Nanobody design against a PTS EIIB type-3 domain-containing protein

The surface that the nanobody covered on this PTS EIIB type-3 domain-containing protein was made of short stretches of helix and neighboring loops. It included several methionines, along with tyrosines and other polar residues. All structures here were computed, and each effect on binding came from a calculation rather than an experiment.

Target sequence: MKKIYLFCSAGMSTSMLAQEMQNVADAHGLPLEVKAYSHSKIGDIVEQLHPDCILLGPQVKYLYEETNRRFKETAPVAVIDASDYGMMNGEKVLKTAIKLIKSFKK

Starting nanobody: EVQLQASGGGLVQPGGSLRLSCAASGISLSRLFMSWYRQAPGKQREVVATIDADGSPYYQDSVEGRFTISRDMAKNTVYLQMNSLKPEDTAVYFCNAFTDYGRGGEYWGQGTQVTVSS

In silico complex, binder last:
Amino acid sequence: MKKIYLFCSAGMSTSMLAQEMQNVADAHGLPLEVKAYSHSKIGDIVEQLHPDCILLGPQVKYLYEETNRRFKETAPVAVIDASDYGMMNGEKVLKTAIKLIKSFKK
Amino acid sequence: EVQLQASGGGLVQPGGSLRLSCAASGISLSRLFMSWYRQAPGKQREVVATIDADGSPYYQDSVEGRFTISRDMAKNTVYLQMNSLKPEDTAVYFCNAFTDYGRGGEYWGQGTQVTVSS
Repeated sequence: MKKIYLFCSAGMSTSMLAQEMQNVADAHGLPLEVKAYSHSKIGDIVEQLHPDCILLGPQVKYLYEETNRRFKETAPVAVIDASDYGMMNGEKVLKTAIKLIKSFKK
Repeated sequence: EVQLQASGGGLVQPGGSLRLSCAASGISLSRLFMSWYRQAPGKQREVVATIDADGSPYYQDSVEGRFTISRDMAKNTVYLQMNSLKPEDTAVYFCNAFTDYGRGGEYWGQGTQVTVSS
């Protein structure tokens, strides 16, 4: 089971996107867990739960450099495309996350 | 402080039109991705349309061709023109904005009721 975790400043819209991504994964029988967390918990959640992909919401884009520097050796870090976030395009975000996991150094 | 004020809801007959407004204060529209969401009774809130910071519009399939999202930069206001309204468009409509500029942010306006009924 691969873990794709989203971190953002707003709970509802991030939770909505994570649920849409989870629905797409379930519909395709993909063994993926997609969850949303507050950006303030990035360190704790990554160190405790070891996600396979770390996605930042566009409104916390400013956290990219520090988050990537800290965790790039354990998981890929990316900022969710703002248009995909705004339209809740869970399929496209999920495909991007899967691509990042597959291309990550093992 | 960033604030969003939504207005323009009402009761209309099927086939009618309404225009929703979302006035933003505290930040320029040039830095915002703005969306209209709707929530019908007993259903989850869903995105209807988004206009990005460059002014490019995006629509949910069920409303494309009927709804138009636009903005007036001078009034710092986003509009949702809703034409050919159907009973299934009945919902509370919310405006949402987020920015990836600076320290970021995401904001919600108060809901405005749209009712489409004979």

Residues were numbered sequentially along each chain, not by an antibody scheme. The starting design served as the initial running best.

Variant 1. The edit was aspartate 52 to asparagine, in CDR2, where the aspartate only grazed target Ser83. Predicted affinity following the edit turned out higher. Asn52 formed a hydrogen bond with Ser83, while binder Thr50 lost its packing against target Gly86. The amide can donate as well as accept hydrogen bonds, and shedding a negative charge near target Asp84 may also have helped. This variant became the running best.

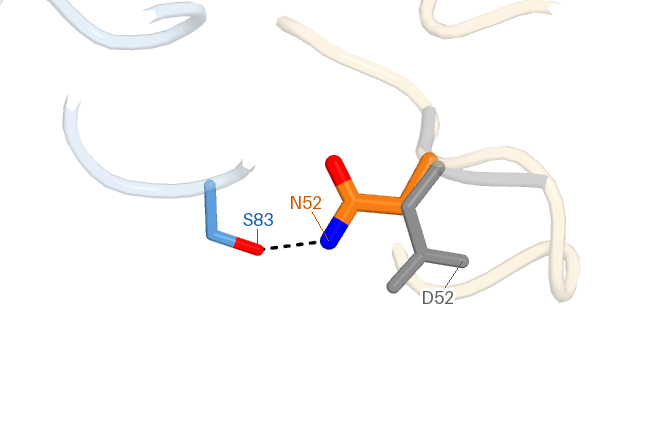
Aspartate 52 to asparagine beside target Ser83, with the old side chain in gray, the new one in orange and target residues in blue. Throughout, dashed lines are the polar contacts of just the one model drawn; the discussion ignores those that don't recur across predictions.

Variant 2. The edits were threonine 50 to leucine in CDR2 and threonine 99 to tyrosine in CDR3. Thr50 had hydrogen-bonded to the backbone of target Gly86 and rested against Met87, while Thr99 had brushed target Pro58 and Gln59. Taken together, the edits appeared to favor binding in the model. Leu50 lay against Ser83, Gly86 and Met87, and Tyr99 only skimmed Gln59. Binder Tyr37 gained contact with target Met88, and binder Ser35 lost a hydrogen bond to Gly86. Broader nonpolar packing may have outweighed the lost hydrogen bonds, though neither edit was tested alone. Both were carried forward.

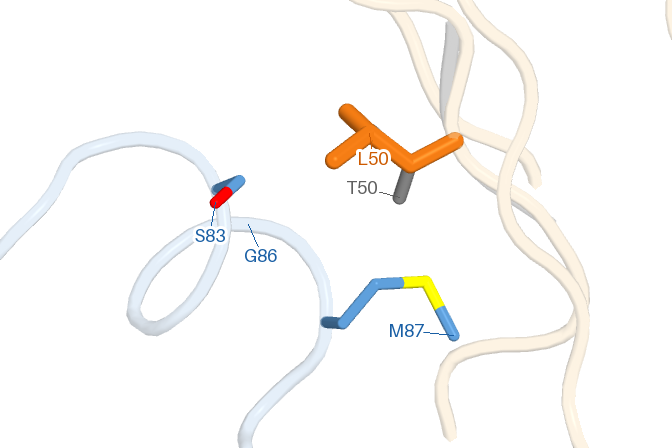
Threonine 50 to leucine, with target Ser83, Gly86 and Met87.

Variant 3. The edit was arginine 103 to glycine, in CDR3, where the arginine lay against target Tyr62. Next to the running best, this variant was predicted to bind far worse. Gly103 hardly reached Tyr62 or target Gln59. Three other contacts also disappeared: binder Tyr37 with target Met88, binder Asp100 packing with target Lys61, and the hydrogen bond from binder Glu106 to Gln59. Replacing a long side chain with flexible glycine probably loosened the loop. The edit was dropped.

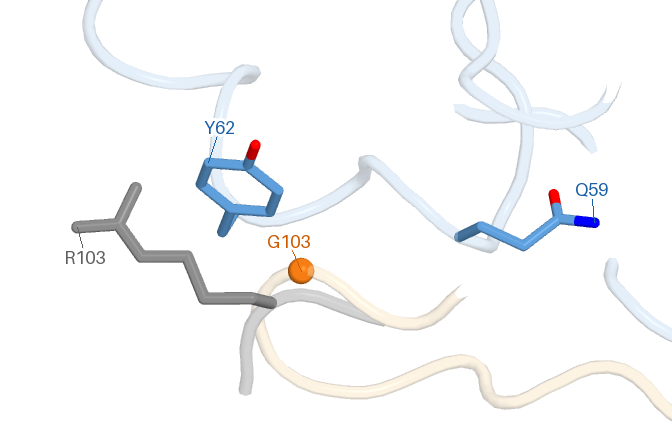
Arginine 103 to glycine, with target Gln59 and Tyr62.

Variant 4. The edits were leucine 50 to isoleucine and arginine 103 to asparagine. Leu50 had covered target Ser83, Gly86 and Met87, and Arg103 had leaned on target Tyr62. Computed affinity following these edits turned out much lower, and the nanobody could not be placed reliably. Isoleucine branches closer to the backbone and asparagine lacks arginine's reach, so either might have spoiled the fit. Neither was kept.

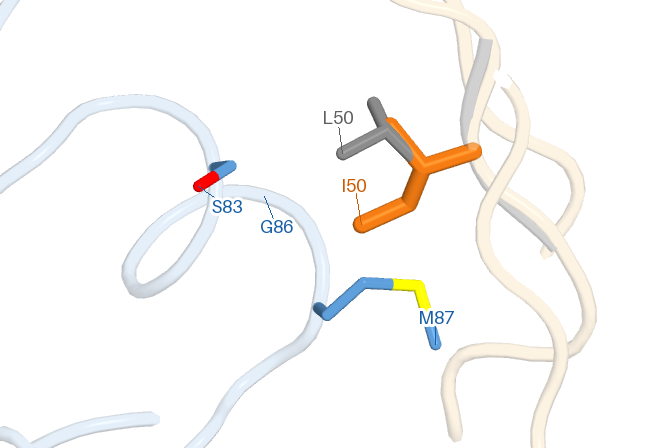
Leucine 50 to isoleucine, overlaid on the earlier pose, with target Ser83, Gly86 and Met87.

Variant 5. The edits were phenylalanine 33 to isoleucine in CDR1 and glycine 102 to alanine in CDR3. Phe33 had sat against target Ala82, and Gly102 had just reached target Tyr62. As a pair, they appeared to strongly disfavor modelled binding. Ile33 kept only a faint contact with Ala82, and Ala102 grazed target Gln59 and Tyr62. The same three supporting contacts were lost as in variant 3. A missing ring, a stiffer loop or both could have been responsible, and the pair was discarded.

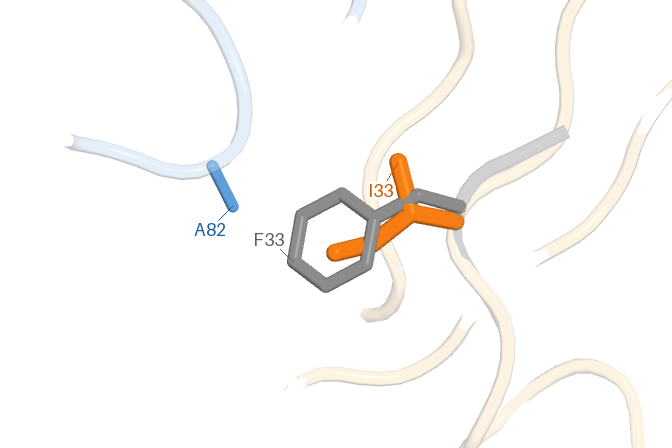
Phenylalanine 33 to isoleucine, with target Ala82.

Variant 6. The edits were tyrosine 58 to methionine in CDR2 and glycine 102 to isoleucine. Tyr58 had lain across target Ser83 and Met87, while Gly102 had skimmed target Tyr62. Compared with the running best, the variant was expected to bind far worse. The nanobody shifted, and neither new residue held a lasting contact. Binder Tyr37 and Asp100 lost their packing with target Met88 and Lys61. A bulky residue at 102 may have distorted CDR3, but its effect could not be separated from the methionine's. Both edits were dropped.

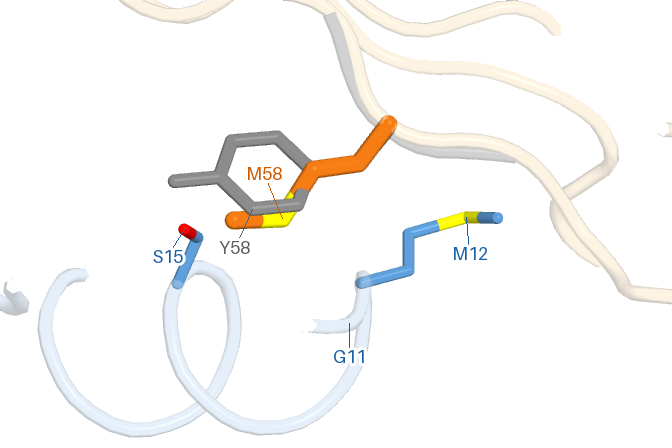
Tyrosine 58 to methionine, with the old binder overlaid on the new pose, near target Gly11, Met12 and Ser15.

Variant 7. The edits were aspartate 100 to tyrosine and glycine 105 to arginine, both in CDR3. Asp100 had contacted target Pro58 and Lys61, forming a salt bridge with the lysine, and Gly105 had brushed target Gln59. Predicted affinity afterward turned out far lower, and no dependable pose emerged. Tyrosine could not replace the charge pairing, and arginine may have crowded the loop. Neither edit went forward.

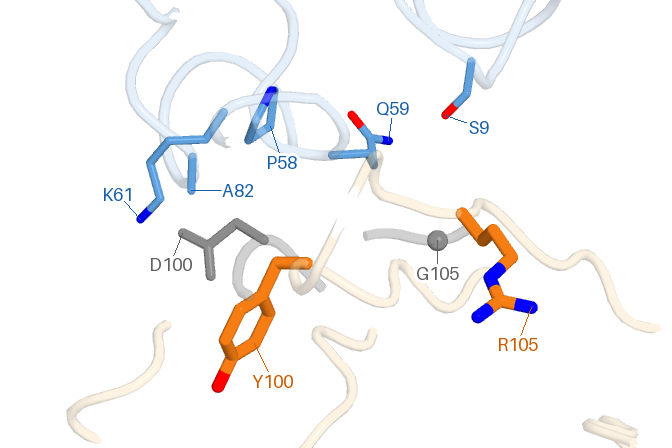
Aspartate 100 to tyrosine and glycine 105 to arginine, overlaid on the earlier pose, with target Ser9, Pro58, Gln59, Lys61 and Ala82.

Variant 8. The edits were asparagine 52 to leucine and tyrosine 58 to glutamine. In the running best, Asn52 now touched target Ser83 only lightly, while Tyr58 met both Ser83 and Met87. Together, the edits appeared roughly neutral for computed binding. Leu52 settled against Ser83, and Gln58 kept only the Met87 contact. Either both edits were tolerated or a gain offset a loss. The running best stayed as it was.

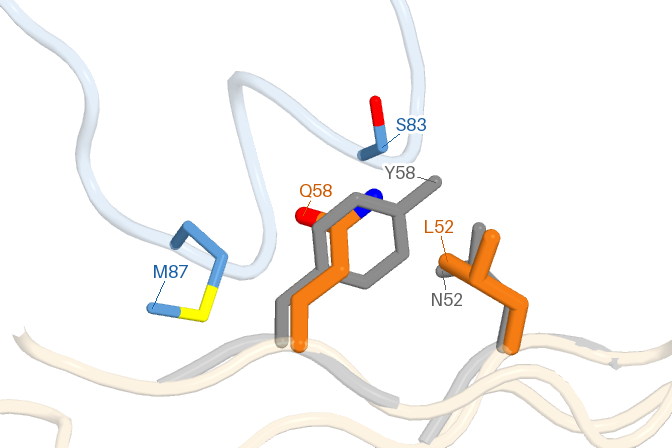
Asparagine 52 to leucine and tyrosine 58 to glutamine, with target Ser83 and Met87.

Variant 9. The edit was asparagine 52 to tyrosine, replacing a residue in light contact with target Ser83. Next to the running best, the variant bound far worse in the prediction and had no trustworthy pose. Since asparagine and leucine had both been accommodated, the ring was probably too large for the space. The edit was dropped.

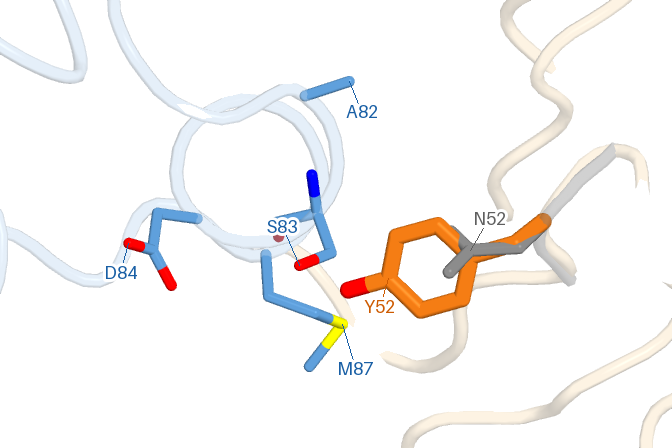
Asparagine 52 to tyrosine, overlaid on the earlier pose, with target Ala82, Ser83, Asp84 and Met87.

Variant 10. The edit was phenylalanine 98 to glutamine, in CDR3, where the ring nestled among target Pro58, Gln59, Ala82, Tyr85 and Gly86. Modelled affinity following the edit turned out much lower, and the binding position became uncertain. A flexible, polar amide was probably a poor substitute for a flat hydrophobic ring in this enclosed spot. Phe98 was retained.

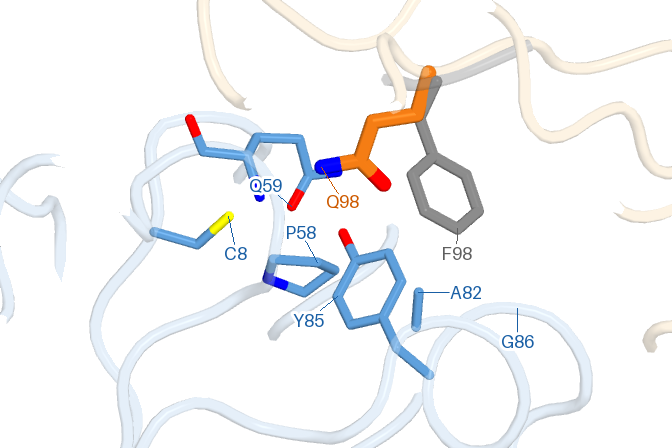
Phenylalanine 98 to glutamine, overlaid on the earlier pose, with target Cys8, Pro58, Gln59, Ala82, Tyr85 and Gly86.

Variant 11. The edit was tyrosine 58 to phenylalanine, removing the hydroxyl from a ring that rested on target Ser83 and Met87. Taken on its own, it appeared to disfavor predicted binding. Phe58 touched the same residues, so the contacts did not explain the decline. The position may have preferred a polar tip. The edit was not kept.

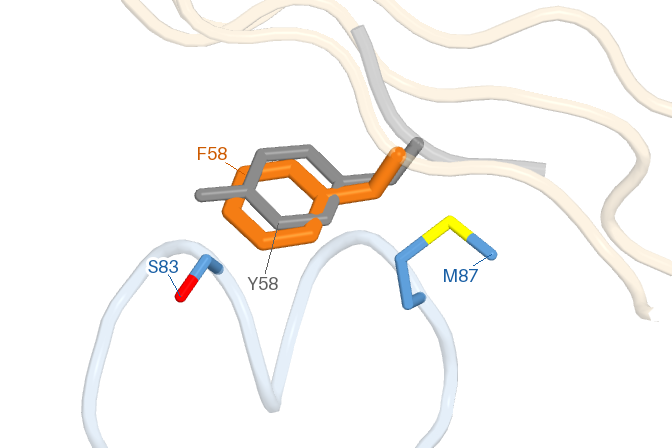
Tyrosine 58 to phenylalanine, with target Ser83 and Met87.

Variant 12. The edit was phenylalanine 98 to tyrosine, adding a hydroxyl to the ring surrounded by target Pro58, Gln59, Ala82, Tyr85 and Gly86. Against the running best, the variant was computed to bind far worse and could not be positioned with confidence. Together with the glutamine result, this suggested a snug pocket with little tolerance for a polar group. Phe98 again stayed.

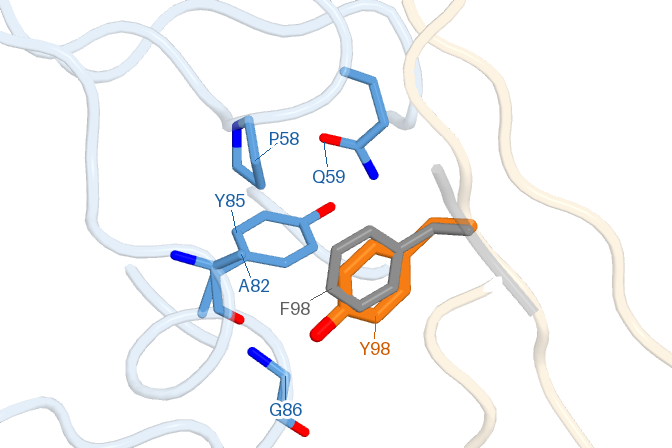
Phenylalanine 98 to tyrosine, overlaid on the earlier pose, with target Pro58, Gln59, Ala82, Tyr85 and Gly86.

Variant 13. The edit was tyrosine 59 to proline, in CDR2, where the tyrosine had marginal contact with target Met87. Predicted affinity following the edit turned out essentially unchanged. Pro59 remained just as peripheral, although binder Gln60 gained contact with Met87. The side chain at 59 apparently contributed little to the interface, and the edit was not adopted.

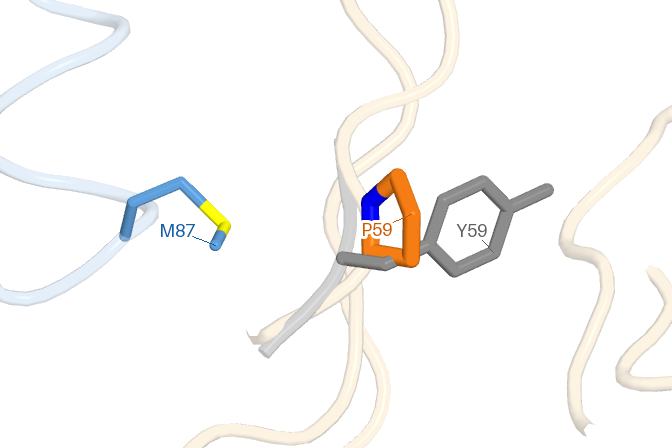
Tyrosine 59 to proline, with target Met87.

Variant 14. The edit was glycine 105 to phenylalanine, at a position that grazed target Gln59. By itself, it appeared to weigh heavily against modelled binding. Phe105 found no stable partner, and the supporting contacts of binder Tyr37, Asp100 and Glu106 were lost as in variant 3. The loop probably needed glycine's small size or backbone freedom to seat the adjacent Glu106. The edit was discarded.

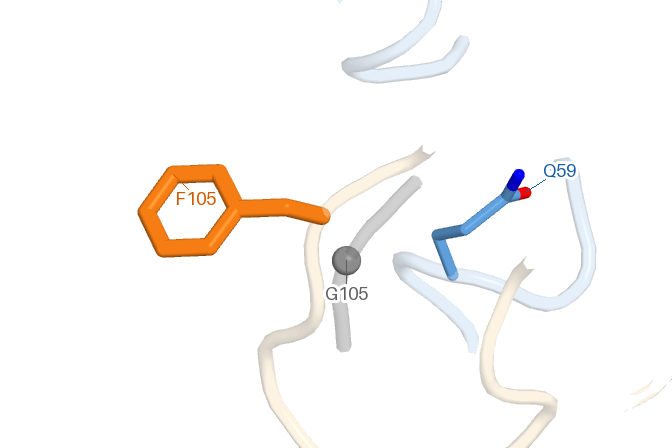
Glycine 105 to phenylalanine, with target Gln59.

Variant 15. The edit was tyrosine 58 to arginine, replacing the ring that lay on target Ser83 and Met87. Next to the running best, this variant was predicted to bind better. Arg58 packed against Met87 alone, so the gain did not come from broader contact. Its hydrocarbon stem may have suited the methionine while its positive tip complemented nearby target Asp84, though no salt bridge was seen. This variant became the running best.

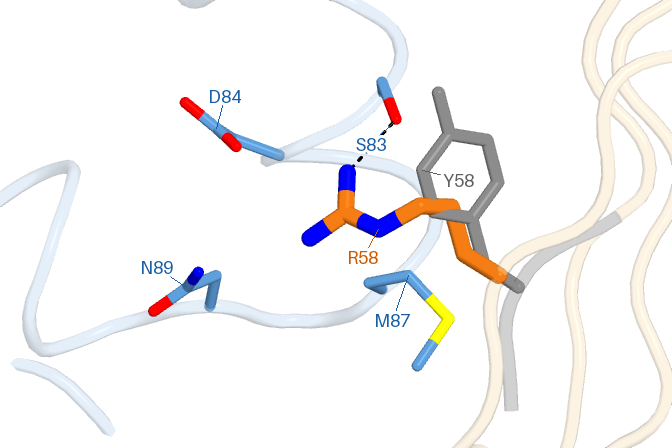
Tyrosine 58 to arginine, with target Ser83, Asp84, Met87 and Asn89.

Variant 16. The edits were phenylalanine 33 to leucine and arginine 103 to serine. Phe33 had rested on target Ala82, while Arg103 by now only brushed target Gln59 and Tyr62. Computed affinity following the pair turned out far lower, with no reliable placement. Both edits shrank side chains, and either might have unsettled the interface. Neither was kept.

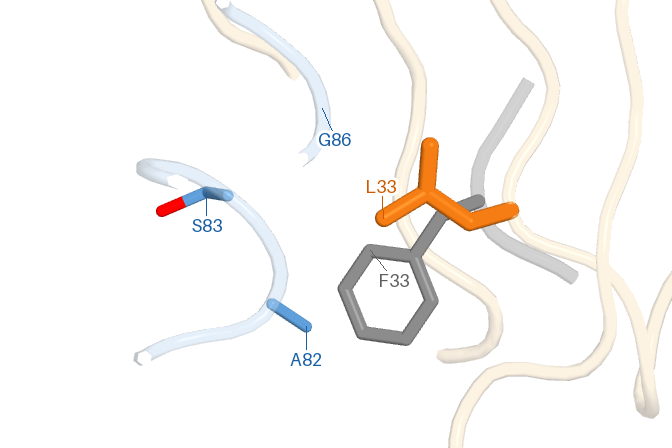
Phenylalanine 33 to leucine, overlaid on the earlier pose, with target Ala82, Ser83 and Gly86.

Variant 17. The edit was phenylalanine 33 to leucine alone, at the contact with target Ala82. Taken on its own, it appeared to strongly disfavor predicted binding, and the pose was again uncertain. This edit was therefore enough to account for variant 16, leaving the serine's effect unknown. Consistent with the isoleucine variant, the position seemed to need the ring's shape or reach beyond simple hydrophobicity. Phe33 was retained.

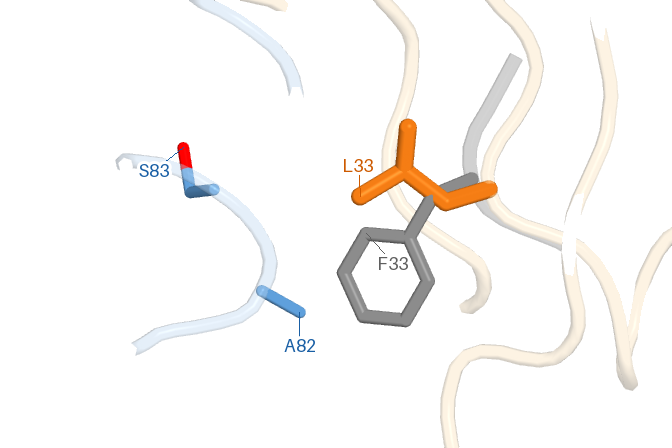
Phenylalanine 33 to leucine, overlaid on the earlier pose, with target Ala82 and Ser83.

Variant 18. The edit was arginine 58 to lysine, where the arginine lay against target Met87. Beside the running best, the variant was expected to bind about equally well. Lys58 kept the Met87 contact, and binder Arg45 gained one with target Met16. This fitted the idea that a long, positively charged side chain mattered more than the particular end group. Arg58 stayed.

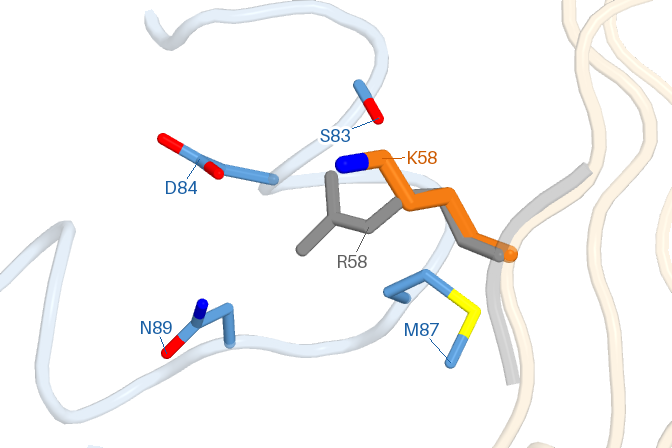
Arginine 58 to lysine, with target Ser83, Asp84, Met87 and Asn89.

The best design overall was variant 15, which carried threonine 50 to leucine, aspartate 52 to asparagine, tyrosine 58 to arginine and threonine 99 to tyrosine. It was predicted to bind far better than the starting nanobody, with a confidently modelled interface.

Final nanobody: EVQLQASGGGLVQPGGSLRLSCAASGISLSRLFMSWYRQAPGKQREVVALINADGSPRYQDSVEGRFTISRDMAKNTVYLQMNSLKPEDTAVYFCNAFYDYGRGGEYWGQGTQVTVSS

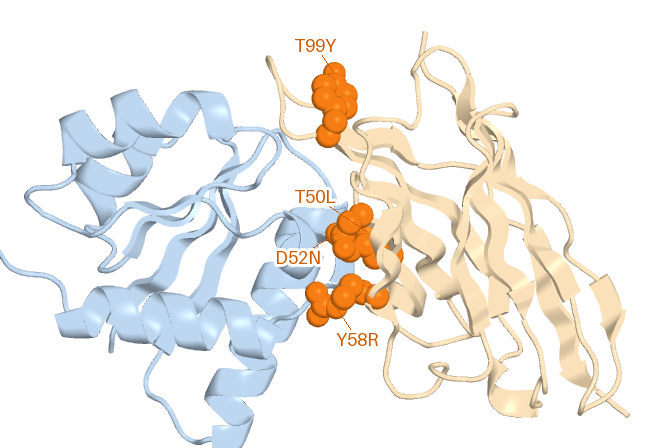
The final complex, with the target in pale blue, the binder in pale orange and the side chains that differ from the start as orange spheres.

The predictions favored a hydrophobic center, with binder Phe98 among target Pro58, Gln59, Ala82, Tyr85 and Gly86, and binder Phe33 on Ala82. Along the target's Ser83 to Met87 stretch, they favored leucine at binder position 50 (introduced together with Tyr99), a modestly sized neutral residue such as asparagine at 52, and arginine or lysine at 58. Binder Asp100 supplied a salt bridge to target Lys61, and binder Glu106 hydrogen-bonded to target Ser13, Gln59 and Tyr85. The framework residues Tyr37, Val47 and Trp108, which were never edited, covered the target's methionines.

The predictions argued against polar groups at binder position 98, leucine in place of Phe33, tyrosine at 52, phenylalanine at 58 and bulk at 105. Every variant that replaced binder Gly102, Arg103 or Gly105 fared far worse, although only the latter two were edited alone. The modelled interface thus favored leaving this part of CDR3 intact, even where it made little direct contact with the target.